Shaping a minibinder against ScpB

The target was ScpB, a subunit of the bacterial SMC-Scp complex: MNQSSSPEIRRALEAILFLADEPLSSSLLAQVVECGRGEVEEALRDLARSYEERLAGMALVEVAGGWRLMTHPEAAPFIEQFVLSARHARLTKASLETLAIVAYKQPVTRHQVSSIRGVDSDGVLRALADRGLVEEVGREEGPGRPVLYGTSTVFLERLGLRSLSDLPPIVPLLDDAGSPEAPVLAD

The starting design was a 65-residue minibinder: SEEKEIKKKIIAGELNSKELMKELKEFKEKTKSKKVISVIIFLALLFLARQKGLLSEIEFFKNDQ

Computed backbone of the complex, before any changes:
Amino acid sequence: MNQSSSPEIRRALEAILFLADEPLSSSLLAQVVECGRGEVEEALRDLARSYEERLAGMALVEVAGGWRLMTHPEAAPFIEQFVLSARHARLTKASLETLAIVAYKQPVTRHQVSSIRGVDSDGVLRALADRGLVEEVGREEGPGRPVLYGTSTVFLERLGLRSLSDLPPIVPLLDDAGSPEAPVLAD
Amino acid sequence: SEEKEIKKKIIAGELNSKELMKELKEFKEKTKSKKVISVIIFLALLFLARQKGLLSEIEFFKNDQ
């Protein structure tokens, strides 16, 4: 019996996860339901499996170092249709492009982002920072000590990632082999 | 492996991670544009958004003007 999760604990965890507006760690959940962390982690895995096995519209996923209920990705076309019937703030193509560059190239300056995009990115970086998706993670040495940007914990949460290692592994493709980036400085 | 065909496959959910990497590598080898890195990064994030059910948060058709 103790190797299978308690139905009462699974019900409690599901309710807490439904109520929560952020990912919750297994340690916090164990504290709240007064169970061992191992028992809670088993219950979380059982709950996640149950959603998958019954092809539910929800998925329980580990993101940003915690657990969160999310809509299932296979429901995305229907959710997209629903969202398009309402006016909601969305990431523009420019914002998504800039965010992706920060995610893959961090730590990165505004100038480096603009160079990769081929257009000034100050406004888009400011908008992303205002949304809490990017943040200052340091400063580059040299004239002006420009801000170095990185992605935030909010970024991981918004994209349903456990960590940056969950990004598509394109970094080896991001060198500039054979790609003209800037004109050679001429006299 | 043109950018538009890769985009269609991503939106349709026809690619896994390995297939995406193969498509992007072939695209990079065929394309000598100065924008190739930006396009690869965009396609990778589009793939992630598709997998996470987040395509509705992207207005990639709003720039057709």

The site lay in the second half of the target, across helices and loops from Arg90 to Gly118 and from Arg158 to Asp176. Every complex was modeled, so structures and binding outcomes alike are predictions, not measurements.

The first design changed methionine 21 to tyrosine in the binder's second helix and isoleucine 37 to glutamate in its third. Predicted binding was improved. The starting binder had no reliable placement, but now Tyr21 lay against the target's Ile170, Pro172 and Leu173. Glu37 formed a salt bridge with target Lys105, touched Leu174 and hydrogen-bonded to the backbone of Asp175, despite that residue's like charge. Either mutation may have helped, and the pair became the working design.

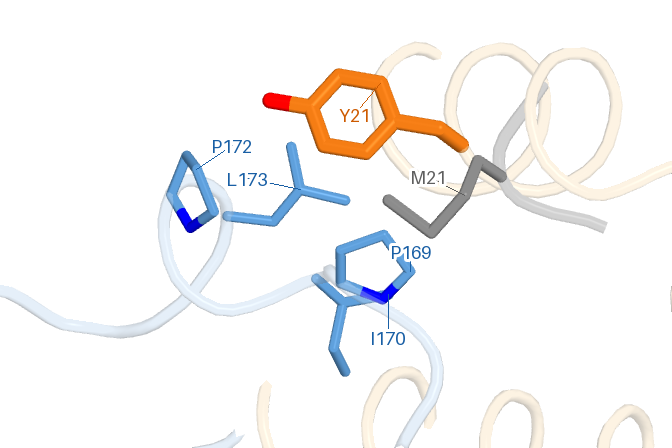
Methionine 21 to tyrosine near target Pro169, Ile170, Pro172 and Leu173, with the old side chain gray, the new one orange and target residues blue. Here and below, any dashes link polar atoms that lie close in one sampled model; the text goes by what most predictions agree on, which may be fewer bonds.

Changing threonine 31 to serine, in a binder loop, left predicted binding essentially unchanged. Neither residue made lasting contact with the target, and threonine stayed.

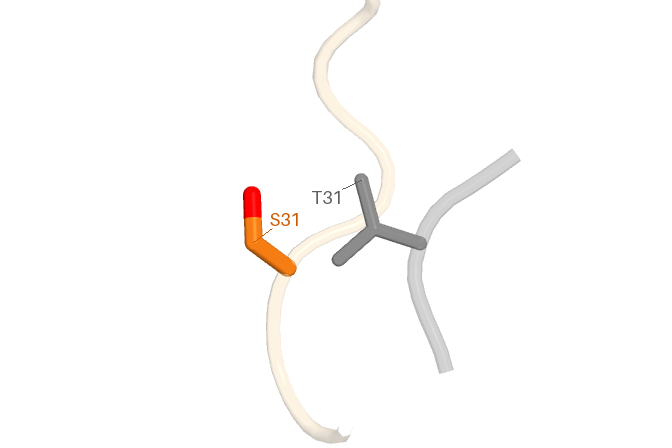
Threonine 31 to serine, with no target residue near enough to draw.

Leucine 24 to tyrosine, in the second helix, was predicted to impair binding severely. Leucine had rested against target Leu173, whereas the variant had no dependable docking position. A larger ring with a polar tip may have fitted that greasy contact poorly.

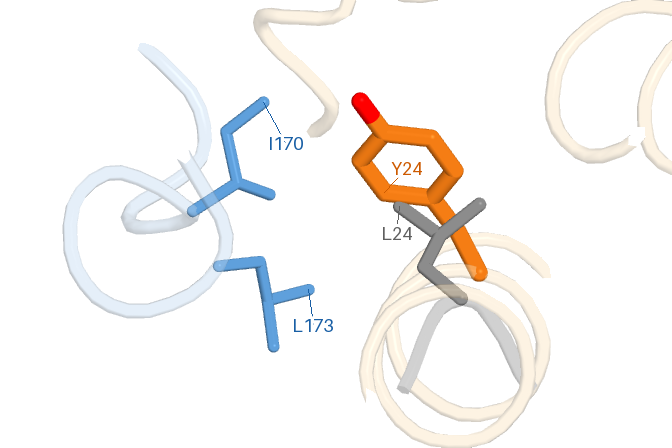
Leucine 24 to tyrosine, overlaid on the earlier pose, with target Ile170 and Leu173.

The next design combined leucine 24 to arginine with glutamate 37 to methionine. It was expected to reduce affinity greatly, and its placement became uncertain. It put a charge where leucine had met target Leu173 and removed the acid that paired with target Lys105. Either change could have been responsible.

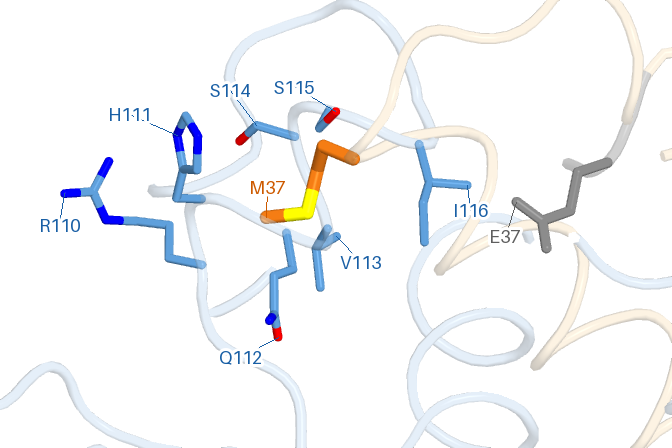
Glutamate 37 to methionine, overlaid on the earlier pose, with target Arg110 through Ile116.

With isoleucine 40 to tyrosine, in the third helix, predicted binding fell sharply. Isoleucine had only grazed the target's Ile170, Leu173 and Leu174, yet the variant could not be placed reliably. Light contact, it seemed, did not mean room for an aromatic ring.

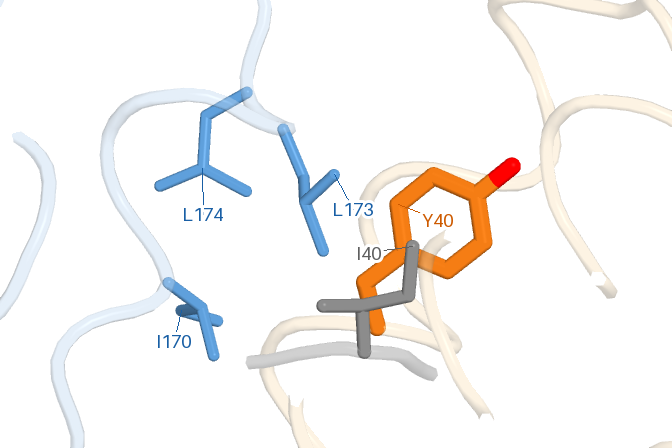
Isoleucine 40 to tyrosine, with target Ile170, Leu173 and Leu174.

Isoleucine 58 to asparagine, in the loop after the third helix, was predicted to impair binding. Isoleucine had leaned on target Leu96, while asparagine found no stable partner. The binder shifted, and its Phe61 also lost Leu96. A small polar amide was probably a poor cover for that hydrophobic residue.

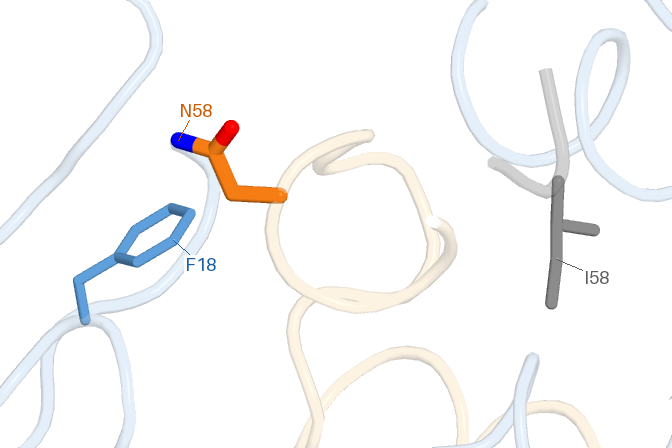
Isoleucine 58 to asparagine, with the old binder overlaid on the new pose and target Phe18 shown.

Leucine 24 to arginine was then paired with glutamate 59 to glutamine, and predicted binding was greatly reduced. No clear binding mode emerged. Glu59, in the loop, had made no persistent target contact, so suspicion fell on losing Leu24 against target Leu173, though arginine was never tested alone.

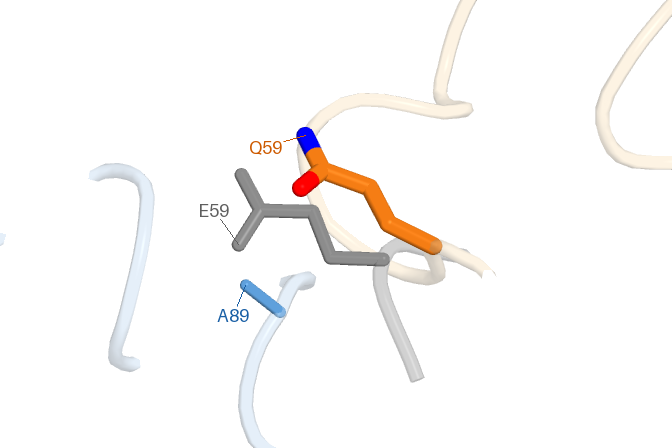
Glutamate 59 to glutamine, overlaid on the earlier pose, with target Ala89.

Isoleucine 58 to arginine, together with glutamate 59 to tyrosine, was expected to reduce affinity. The model could not settle on an arrangement. Replacing the hydrophobic partner of target Leu96 with a charge was a plausible cause, although the tyrosine may have contributed.

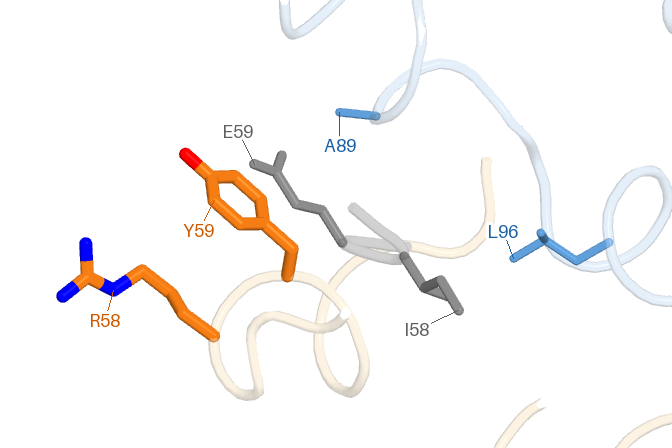
Isoleucine 58 to arginine and glutamate 59 to tyrosine, overlaid on the earlier pose, with target Ala89 and Leu96.

Another design took leucine 24 to phenylalanine and, in the third helix, lysine 52 to glutamate. Predicted binding was reduced, and the docking was again uncertain. Phenylalanine kept a hydrophobic group at the position that had met target Leu173, but changed its size and shape. Glutamate could not donate the hydrogen bond that lysine had made to the backbone of target Gly160. The two effects could not be separated, and the working design still held only the original pair of mutations.

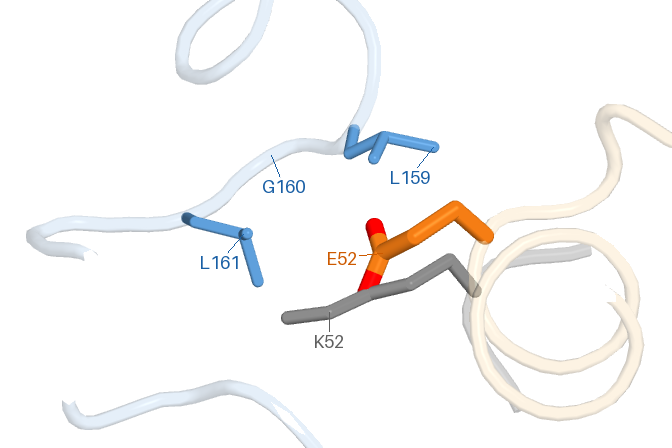
Lysine 52 to glutamate, with target Leu159, Gly160 and Leu161.

Lysine 7 to glutamate, in the first helix, came with phenylalanine 60 to aspartate, in the loop. Together they were predicted to improve binding. Position 7 stayed clear of the target, and Asp60 just brushed target Lys93, where phenylalanine had made no regular contact. Elsewhere, binder Glu57 gained a backbone-to-backbone hydrogen bond with target Leu91, while binder Tyr21 and Phe47 lost target Pro172 and Pro168, respectively. An acid near a lysine, or a better seated loop, may have helped, but the contacts did not settle it. Both mutations joined the working design.

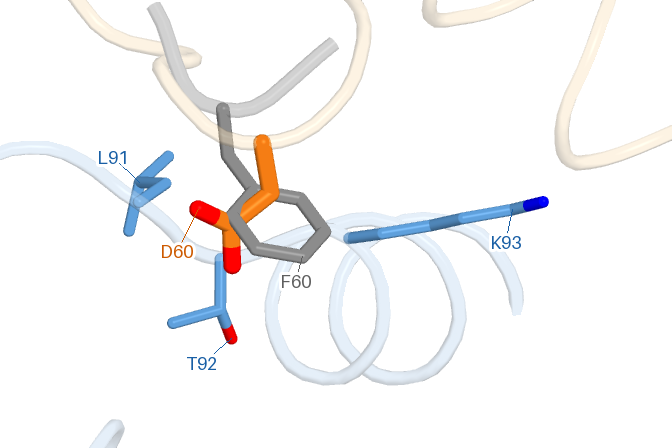
Phenylalanine 60 to aspartate, with target Leu91, Thr92 and Lys93.

Alanine 49 to methionine, in the third helix, was expected to enhance affinity greatly. Alanine had made no lasting contact, whereas methionine reached both Leu96 and Leu159 of the target. Its long, flexible, nonpolar side chain probably filled space between these leucines that a methyl group had left empty. Met49 was carried forward.

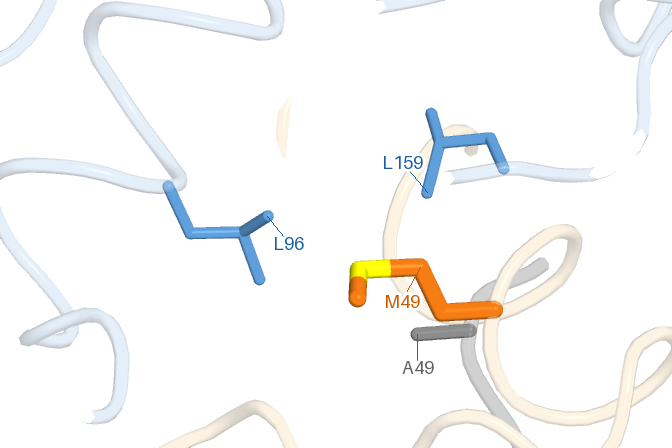
Alanine 49 to methionine, with target Leu96 and Leu159.

After lysine 52 to glutamine, predicted binding was about the same. The hydrogen bond to the backbone of target Gly160 gave way to glancing contacts with Leu159, Gly160 and Leu161, suggesting that the bond was dispensable. The working design kept lysine.

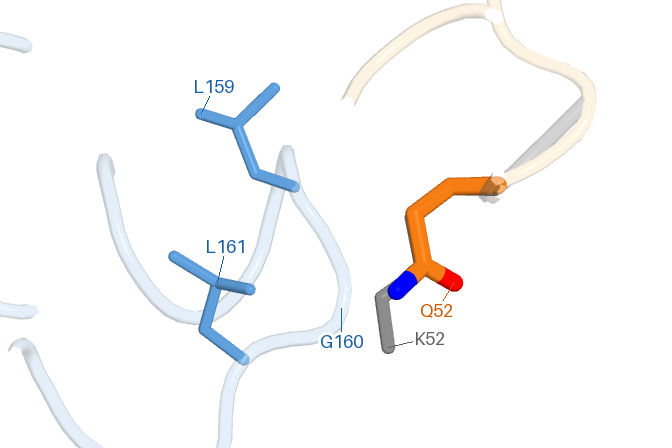
Lysine 52 to glutamine, with target Leu159, Gly160 and Leu161.

Two loop mutations, isoleucine 58 to valine and phenylalanine 61 to valine, also left predicted binding about level. Val58 still met target Leu96, as a smaller hydrophobic residue might. Val61 lost the contact phenylalanine had with target Lys93, while binder Lys28 gained a salt bridge with target Asp175. These changes may have offset each other, and neither mutation was kept.

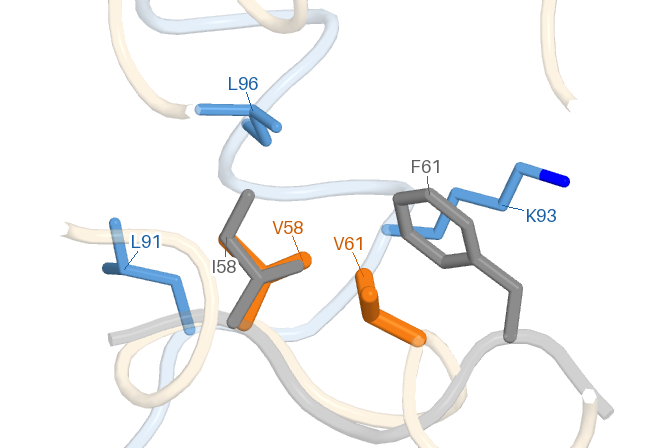
Isoleucine 58 to valine and phenylalanine 61 to valine, with target Leu91, Lys93 and Leu96.

Leucine 46 to histidine and leucine 48 to isoleucine, both in the third helix, were predicted to impair binding badly. Histidine gave up a faint contact with target Leu96. Ile48 kept target Pro168 but lost Leu161, and binder Ile41 came away from target Lys105. Added polarity or altered branching could each have unsettled this helix's fit.

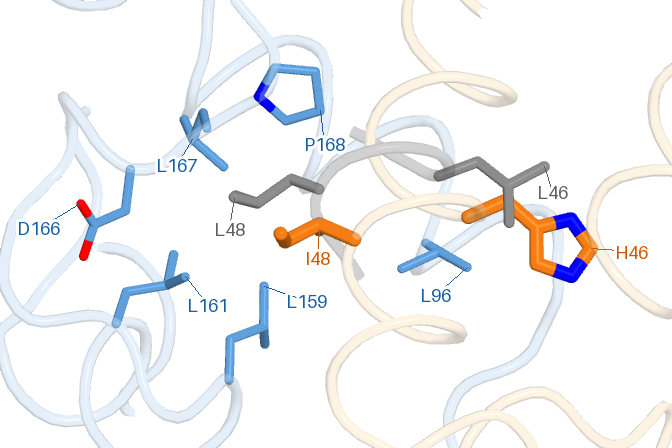
Leucine 46 to histidine and leucine 48 to isoleucine, with target Leu96, Leu159, Leu161, Asp166, Leu167 and Pro168.

Lysine 35 to glutamine, in the loop before the third helix, was combined with isoleucine 58 to glutamine. Predicted binding was reduced. Lysine had lain against target Arg117 and Gly118, which Gln35 only skimmed, along with Ile116. Gln58 left target Leu96 for slight contacts with Ala89, Arg90 and Leu91. Binder Ser56 and Glu57 lost their backbone hydrogen bonds to target Arg90 and Leu91, and binder Ile41 lost target Lys105. This echoed the other polar replacements at 58, although Gln35 may have shared the blame.

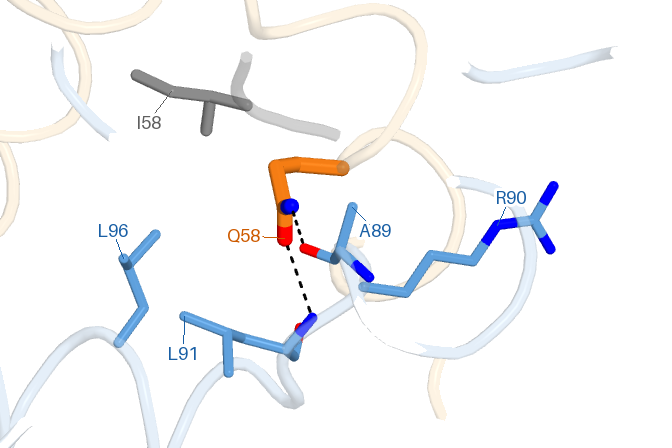
Isoleucine 58 to glutamine, with target Ala89, Arg90, Leu91 and Leu96.

The best design overall carried Glu7, Tyr21, Glu37, Met49 and Asp60. Its modeled interface was well defined, and its predicted binding far exceeded that of the start: SEEKEIEKKIIAGELNSKELYKELKEFKEKTKSKKVESVIIFLALLFLMRQKGLLSEIEDFKNDQ

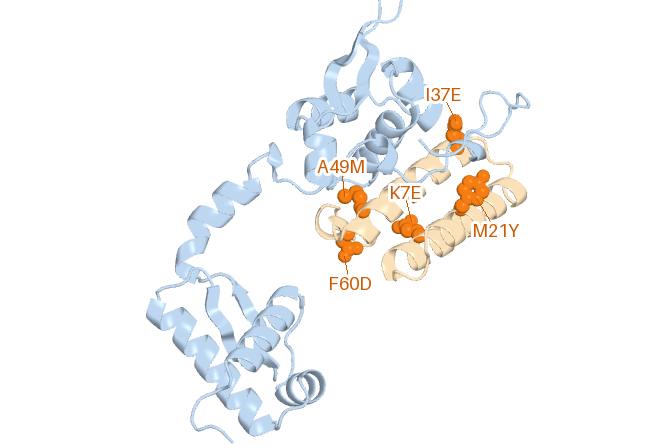
The final complex, with the target pale blue, the binder pale orange and side chains that differ from the start as orange spheres.

The predictions favored a hydrophobic third helix at the heart of the interface. Binder Ile41, Phe42, Ala44, Leu45 and Leu48 covered the target helix from Lys93 to Lys105, along with Leu161, Pro168 and Ile170. The clearest single gain was a long nonpolar side chain at 49, reaching target Leu96 and Leu159.

Around that core, the models favored a branched hydrophobic residue at 58 against target Leu96, with the surrounding loop hydrogen-bonded to target Arg90 and Leu91. They also favored Tyr21 on target Leu173 and an acid at 37 beside target Lys105, though only as a pair. Modest changes at 31 and 52 mattered little.

The predictions argued against tyrosine at 24 or 40, polar or charged residues at 58, and changing Leu46 and Leu48 together. Every design that replaced Leu24 also lost predicted affinity, so leucine remained the favored choice there, even though it was not among the final model's contacts.